A nanobody against a salmonid pyrin domain

The surface covered by this nanobody lay on a pyrin domain-containing protein from Salmoninae. It comprised a proline-rich loop, the helical segments on either side, and the end of a neighbouring helix. Proline and tyrosine rings offered nonpolar surface there, bordered by polar and charged side chains.

The target sequence, possibly one domain of a larger protein: MVISSAQLLNIMEDLDSDGLKRFQWFLTQGVLNDYPPIPKSLLENRDRMDTVDKMVQSYRLDGAVTITLKILEKMNQNSLAGKLKKYI

The starting nanobody: QVQLVESGGGMVQPGGSLRLSCAASGFIGDNTWDSWVRRAPGKGPEWVSVIEVQGGATSYADSVEGRFTISRDNAKNTLYLQMNSLKPEDTALYYCARWIISSRGPSKYWGQGTQVTVSS

Here is the predicted structure of the unmutated complex.
């Protein structure tokens, strides 16, 4: 079962601008044990599509999905995390 | 397999500099990241810096940004950490680590560590 980059973007489109900033902040922090942080410079002033592209480039599509789930849970976006889980 | 061996640690006064090296051997995949992680006495591991092996993009923890520089010599498969303006709080066991992200998921490999001690 393979989710596409476009389906991952649909999940990301449900974040407001403050949510996107917080999501990107988590990507730059060393809080995800199994994945390296993304450099801050690669996410500055980047929109949701650019963020998905960078996650897929850094982590591959399956890693990007895993990271998105973990970050959404850390942000207490559990409904959106559940929505992403259903696409898997 | 992946083997990592750190060197270059030692004792230095505050304000001093050290350069750590990590000789690496073994597999390098398309999504490989090399990093420095440190463990201060009585504390858990703290990531210090990371470099994307193929793309060269770098990142630093806030506590070391502007003072430390990560780099690679790709021909020698060797990772470096240049540490300047060292502070007593930089005292720690420094490990190099390699992250390989593949379709089977992430794999992480560690060296044995090299001690850095910053004291007056």
């Amino acid at each position: 079962m393979v989710i596409s980059s476009a389906q991952l973007l649909n999940i990301m489109e449900d974040l407001d601008s403050d949510g996107l900033k917080r999501f990107q902040w988590f990507l730059t922090q060393g809080v995800l044990n199994d994945y390296p942080p993304i450099p801050k410079s690669l996410l500055e002033n980047r929109d949701r599509m650019d963020t998905v592209d960078k996650m897929v480039q850094s982590y591959r599509l399956d890693g990007a999905v895993t990271i998105t789930l973990k970050i959404l849970e850390k942000m207490n976006q559990n409904s959106l995390a559940g929505k992403l889980k259903k696409y898997i | 397999q992946v083997q990592l061996v750190e060197s270059g640690g030692g004792m230095v006064q505050p304000g001093g500099s050290l350069r750590l090296s990590c000789a690496a051997s073994g597999f390098i995949g398309d999504n490989t990241w090399d990093s420095w992680v440190r463990r201060a006495p009585g504390k858990g591991p703290e990531w210090v810096s990371v470099i994307e092996v193929q793309g060269g993009a770098t990142s630093y923890a806030d506590s070391v940004e502007g003072r430390f520089t990560i780099s690679r010599d790709n021909a020698k498969n060797t990772l470096y950490l240049q540490m300047n303006s060292l502070k007593p709080e930089d005292t720690a066991l420094y490990y190099c680590a390699r992250w390989i992200i593949s379709s089977r998921g992430p794999s992480k490999y560690w060296g044995q560590g090299t001690q850095v001690t910053v004291s007056s």

Every structure described here was computed, and every gain, loss or lack of change was a calculated estimate rather than a measurement. Residues are numbered sequentially along each chain, without an antibody numbering scheme. Each variant was made from, and compared with, the best design so far, called the template.

In the starting model, binder Trp33 in CDR1 rested against target Pro36, Pro39 and Ser58. Binder Trp47 in the framework and Val50 in CDR2 met target Pro37, binder Ser59 met target Pro39, and binder Asp62 formed a salt bridge with target Lys40. From CDR3, Trp99, Ile101 and Pro106 together covered target Asn33 through Pro36, with Ile101 also reaching target Tyr59 and Arg60.

The CDR3 substitution p.Pro106Ala lowered predicted affinity. The proline had lain against target Asp34 and Tyr35, whereas the alanine variant could not be placed reliably on the target. Proline supplies a nonpolar ring and restricts the backbone, so the loss may have reflected poorer packing, a looser loop, or both.

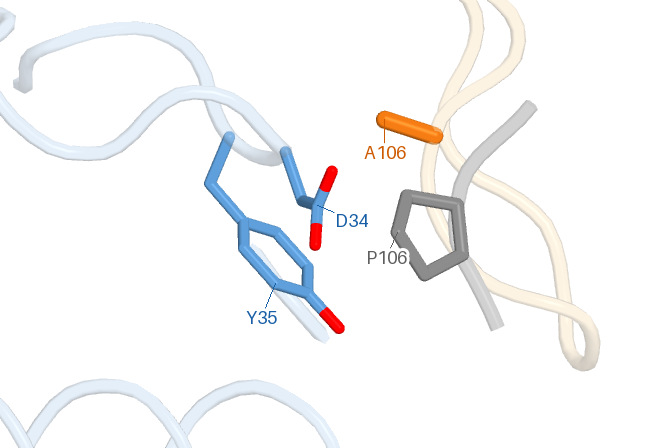
Close-up of p.Pro106Ala with target Asp34 and Tyr35, showing the old side chain in gray, the new one in orange and target residues in blue. The close-ups each come from a single predicted structure, whose polar contacts are dashed; some don't hold up in repeat predictions, and the text doesn't count them.

The variant p.Thr58Tyr/p.Ser102Trp ranked about level with the template and was not kept. Binder position 58 in CDR2 only grazed target Pro39 before and after, and Trp102 in CDR3 only brushed target Arg60. Elsewhere, binder Ala57 gained contact with target Pro39 and Leu42, while binder Ile101 lost its packing against target Pro36. Neither added ring found much surface to cover.

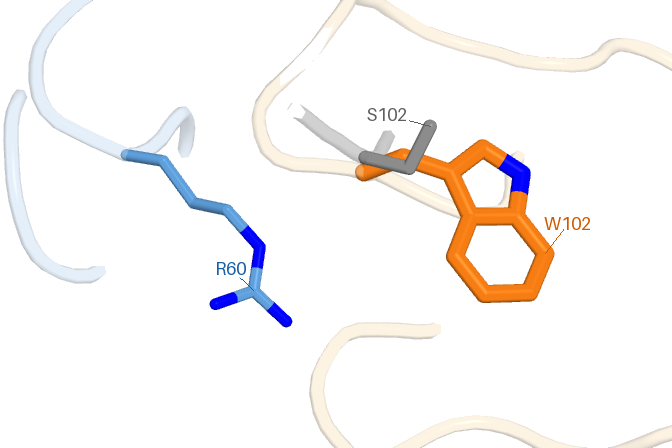
The p.Ser102Trp substitution beside target Arg60.

With p.Val50Glu/p.Ser102Asp, predicted affinity was far lower. Binder Val50 had sat against target Pro37, and Ser102 had been at the margin near target Arg60 and Asp62, but the variant had no dependable binding geometry. Burying a carboxylate against a proline ring would be costly, which made Glu50 a plausible cause, although its effect could not be separated from that of Asp102.

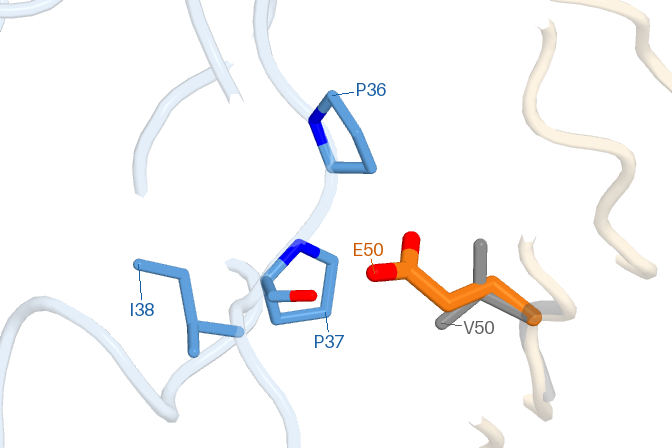
The p.Val50Glu substitution, laid onto the template's pose, with target Pro36, Pro37 and Ile38.

Combining p.Ser102Trp/p.Ser103Tyr left the ranking essentially unchanged. Both CDR3 serines had made only glancing contact with target Arg60 and Asp62, and the aromatic replacements remained similarly peripheral. Binder Ile101 again lost its contact with target Pro36. This edge of the loop appeared to accept bulk without benefiting from it.

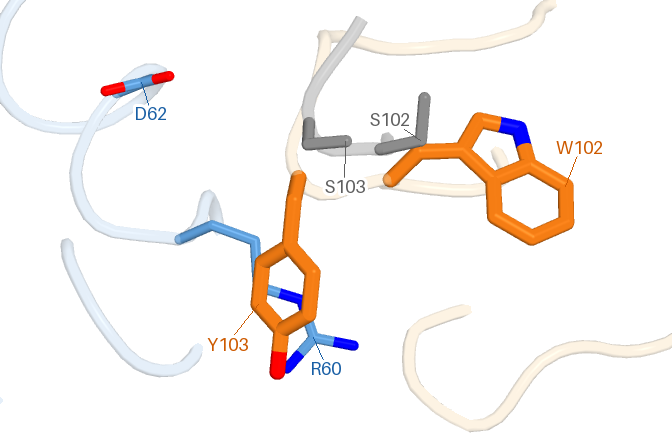
The p.Ser102Trp/p.Ser103Tyr pair with target Arg60 and Asp62.

The p.Ile101Leu/p.Ser102Gln variant ranked lower. Binder Ile101 had bridged target Tyr35 and Pro36 on one side and Tyr59 and Arg60 on the other, and after the change the complex was too uncertain to interpret. Leucine is similarly hydrophobic but branches farther from the backbone, so a poorer fit was possible. The accompanying glutamine might also have been responsible.

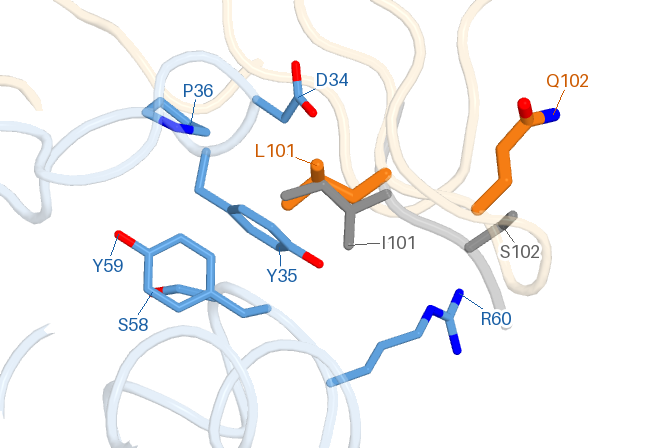
The p.Ile101Leu/p.Ser102Gln pair with target Asp34, Tyr35, Pro36, Ser58, Tyr59 and Arg60.

Predicted affinity stayed about the same with p.Lys108Arg. The CDR3 lysine had scarcely reached target Asn33, whereas arginine donated a hydrogen bond to its backbone. Binder Trp99 exchanged packing on that residue for a hydrogen bond to its backbone, binder Ala57 settled against target Pro39 and Leu42, and binder Trp47 lost contact with target Gly30. These changes brought no net advantage, and lysine was retained.

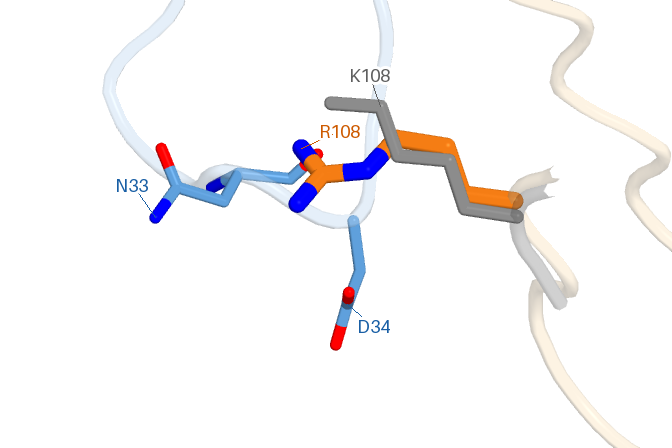
The p.Lys108Arg substitution near target Asn33 and Asp34.

On its own, p.Ser103Ala made no appreciable difference to the ranking. Alanine, like serine, only skirted target Arg60 and Asp62, suggesting that the hydroxyl contributed little.

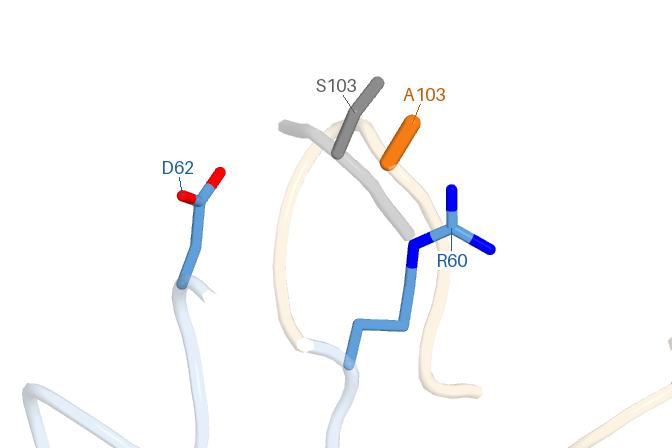
The p.Ser103Ala substitution with target Arg60 and Asp62.

At the same position, p.Ser103Arg ranked alongside the template. It brought a positive charge close to target Arg60, an arrangement that would ordinarily be unfavourable. Water around this marginal position may have screened the repulsion.

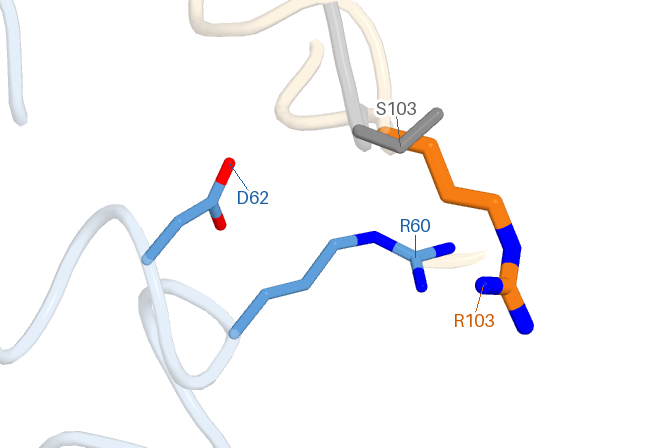
The p.Ser103Arg substitution with target Arg60 and Asp62.

The substitution p.Ile101Pro gave lower predicted affinity. No well-defined complex emerged to replace the one in which the isoleucine spanned target Tyr35, Pro36, Tyr59 and Arg60. Proline has a shorter reach, lacks a backbone amide hydrogen and constrains the chain, any of which could have disturbed this part of CDR3.

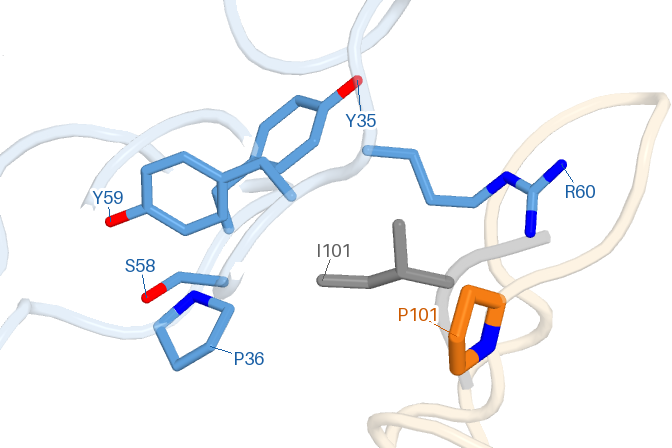
The p.Ile101Pro substitution, laid onto the template's pose, with target Tyr35, Pro36, Ser58, Tyr59 and Arg60.

The variant carrying p.Ser102Lys ranked lower. Although the serine had hardly touched target Arg60 and Asp62, the lysine variant could not be positioned with confidence. Repulsion from target Arg60 was a more plausible reason than size, since tryptophan had been accommodated here. If so, the effect was local, because binder position 103 had accepted arginine.

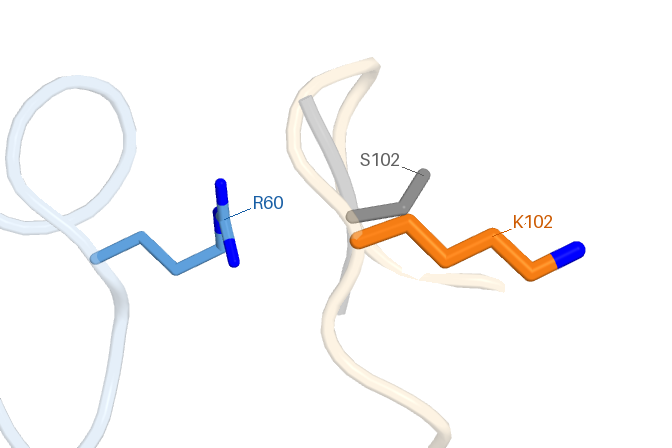
The p.Ser102Lys substitution beside target Arg60.

In the binder's CDR1, p.Asp34Glu had a neutral effect on predicted affinity. Neither acidic side chain made a persistent contact with the target, so the extra methylene had no evident role at the interface.

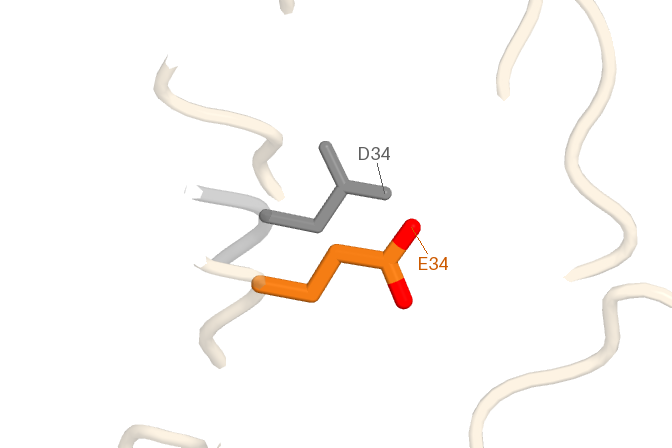
The binder substitution p.Asp34Glu, with no target residue close enough to be drawn.

The ranking held steady with p.Ser103Asn. Asparagine remained at the fringe of target Arg60 and Asp62, while binder Trp99 traded its packing against target Asn33 for a hydrogen bond to that residue's backbone. The starting design was therefore still the template.

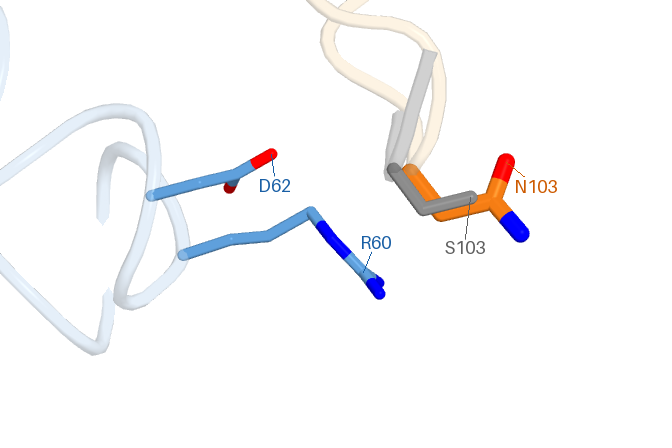
The p.Ser103Asn substitution with target Arg60 and Asp62.

The CDR2 substitution p.Ser59Gly gave higher predicted affinity and was carried forward as the new template. Serine had pressed against target Pro39, whereas glycine made only slight contact, so added packing did not explain the gain. Removing the side chain may have relieved crowding, spared a hydroxyl from burial against the ring, or allowed a more suitable backbone conformation.

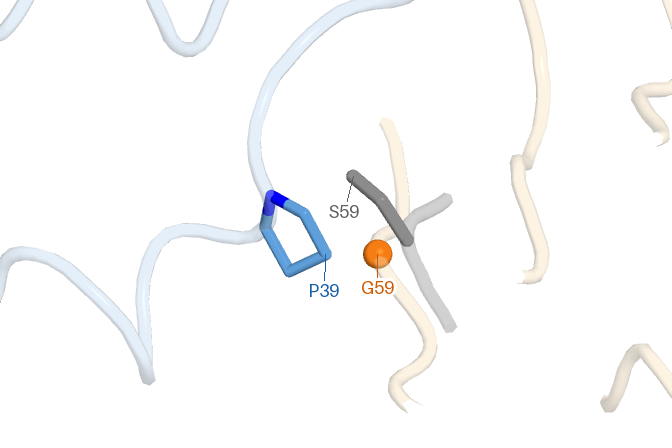
The p.Ser59Gly substitution beside target Pro39.

On that template, p.Trp99Thr/p.Ser103Ala ranked higher, and both substitutions were kept. Binder Trp99 had by then been resting on target Tyr35 and Pro36, and threonine retained only Pro36. Binder Ile101 also lost its packing against target Tyr35, while position 103 stayed peripheral. The earlier neutrality of p.Ser103Ala pointed to Thr99 as the likelier source of the gain, although that comparison came from a different template. The reduced contacts offered no direct explanation, but a compact side chain may have fitted more easily against the target loop.

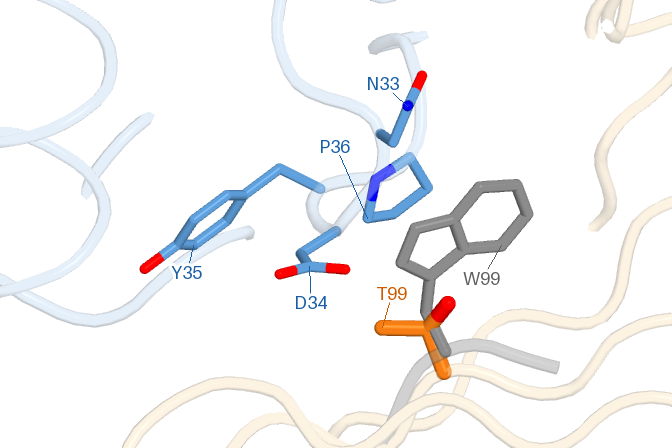
The p.Trp99Thr substitution with target Asn33, Asp34, Tyr35 and Pro36.

With p.Glu52Gln in CDR2, predicted affinity was higher, and this variant became the template. Glutamate had made no lasting target contact, whereas glutamine lightly touched target Leu42. A neutral amide is less costly to desolvate than a carboxylate, which may have suited the approach to leucine. The contact itself seemed too slight to account for the gain.

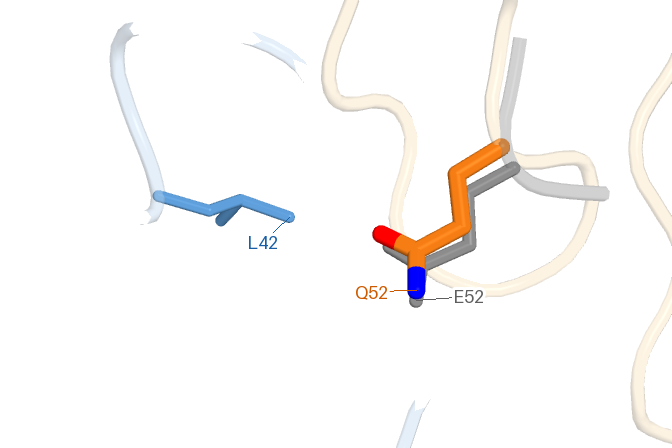
The p.Glu52Gln substitution near target Leu42.

The variant p.Gly59Ser/p.Ala103Arg ranked far lower and was not carried forward. Binder Ser59 again lay against target Pro39, and Arg103, unlike alanine, packed against target Arg60, bringing like charges together. Binder Trp33 gained a hydrogen bond to the backbone of target Ser58. Undoing the favourable glycine substitution probably contributed to the loss. Arg103 had been tolerated earlier, but its closer packing here may have added a penalty, and the two effects were not separated.

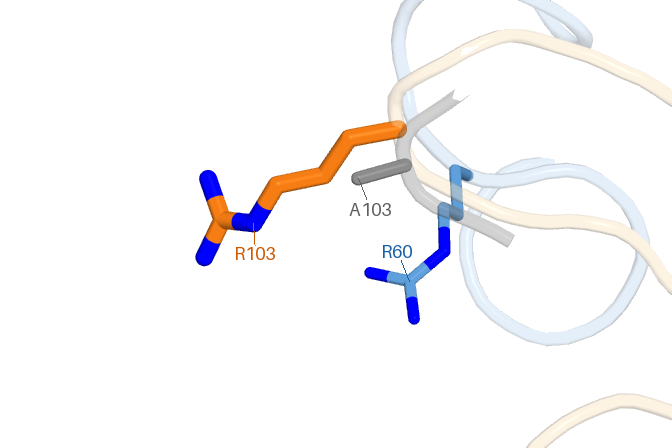
The p.Ala103Arg substitution beside target Arg60.

The best design overall carried p.Glu52Gln/p.Ser59Gly/p.Trp99Thr/p.Ser103Ala and ranked far higher than the starting nanobody. Its interface was predicted with moderate confidence.

Its sequence: QVQLVESGGGMVQPGGSLRLSCAASGFIGDNTWDSWVRRAPGKGPEWVSVIQVQGGATGYADSVEGRFTISRDNAKNTLYLQMNSLKPEDTALYYCARTIISARGPSKYWGQGTQVTVSS

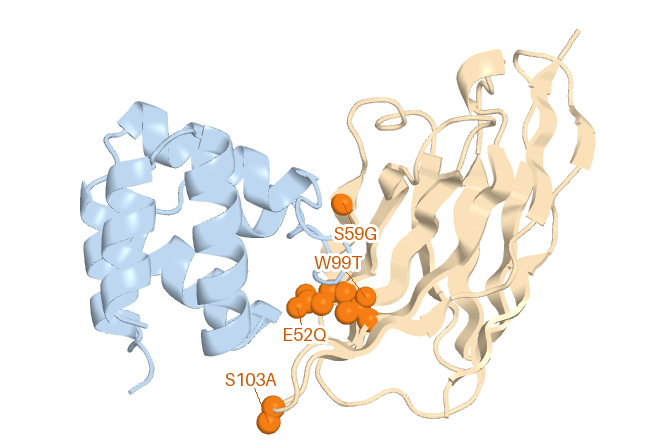
The whole final complex, with the target in pale blue, the binder in pale orange and the side chains that differ from the start as orange spheres.

The predictions favoured a binder that covered the target's prolines with uncharged, largely nonpolar surface. In the final model, binder Trp33 lay against target Pro36, Pro39 and Ser58, binder Trp47 against target Pro37, and binder Ala57 against target Pro39 and Leu42. Binder Ile101 met target Tyr59 and Arg60, and binder Pro106 met target Asp34 and Tyr35, and every variant that replaced either ranked lower. Polar contacts completed the interface: binder Asp62 and Glu65 formed salt bridges with target Lys40, while binder Asn31 and Lys108 hydrogen-bonded to the backbones of target Ser58 and Asn33, respectively. Apart from Ile101, Pro106 and Lys108, these binder residues were never varied, so their importance rested on the model alone.

Around these contacts, the predictions favoured glycine at binder position 59, neutral glutamine at 52 and, probably, compact threonine at 99. They disfavoured lysine at 102 and, less certainly because other substitutions came with them, an acid at 50 or an arginine at 103 pressed against target Arg60. Aromatic bulk at binder positions 58, 102 and 103 brought no evident benefit. On this surface, higher predicted affinity came with smaller or less charged side chains, and additional contacts were a poor guide to improvement.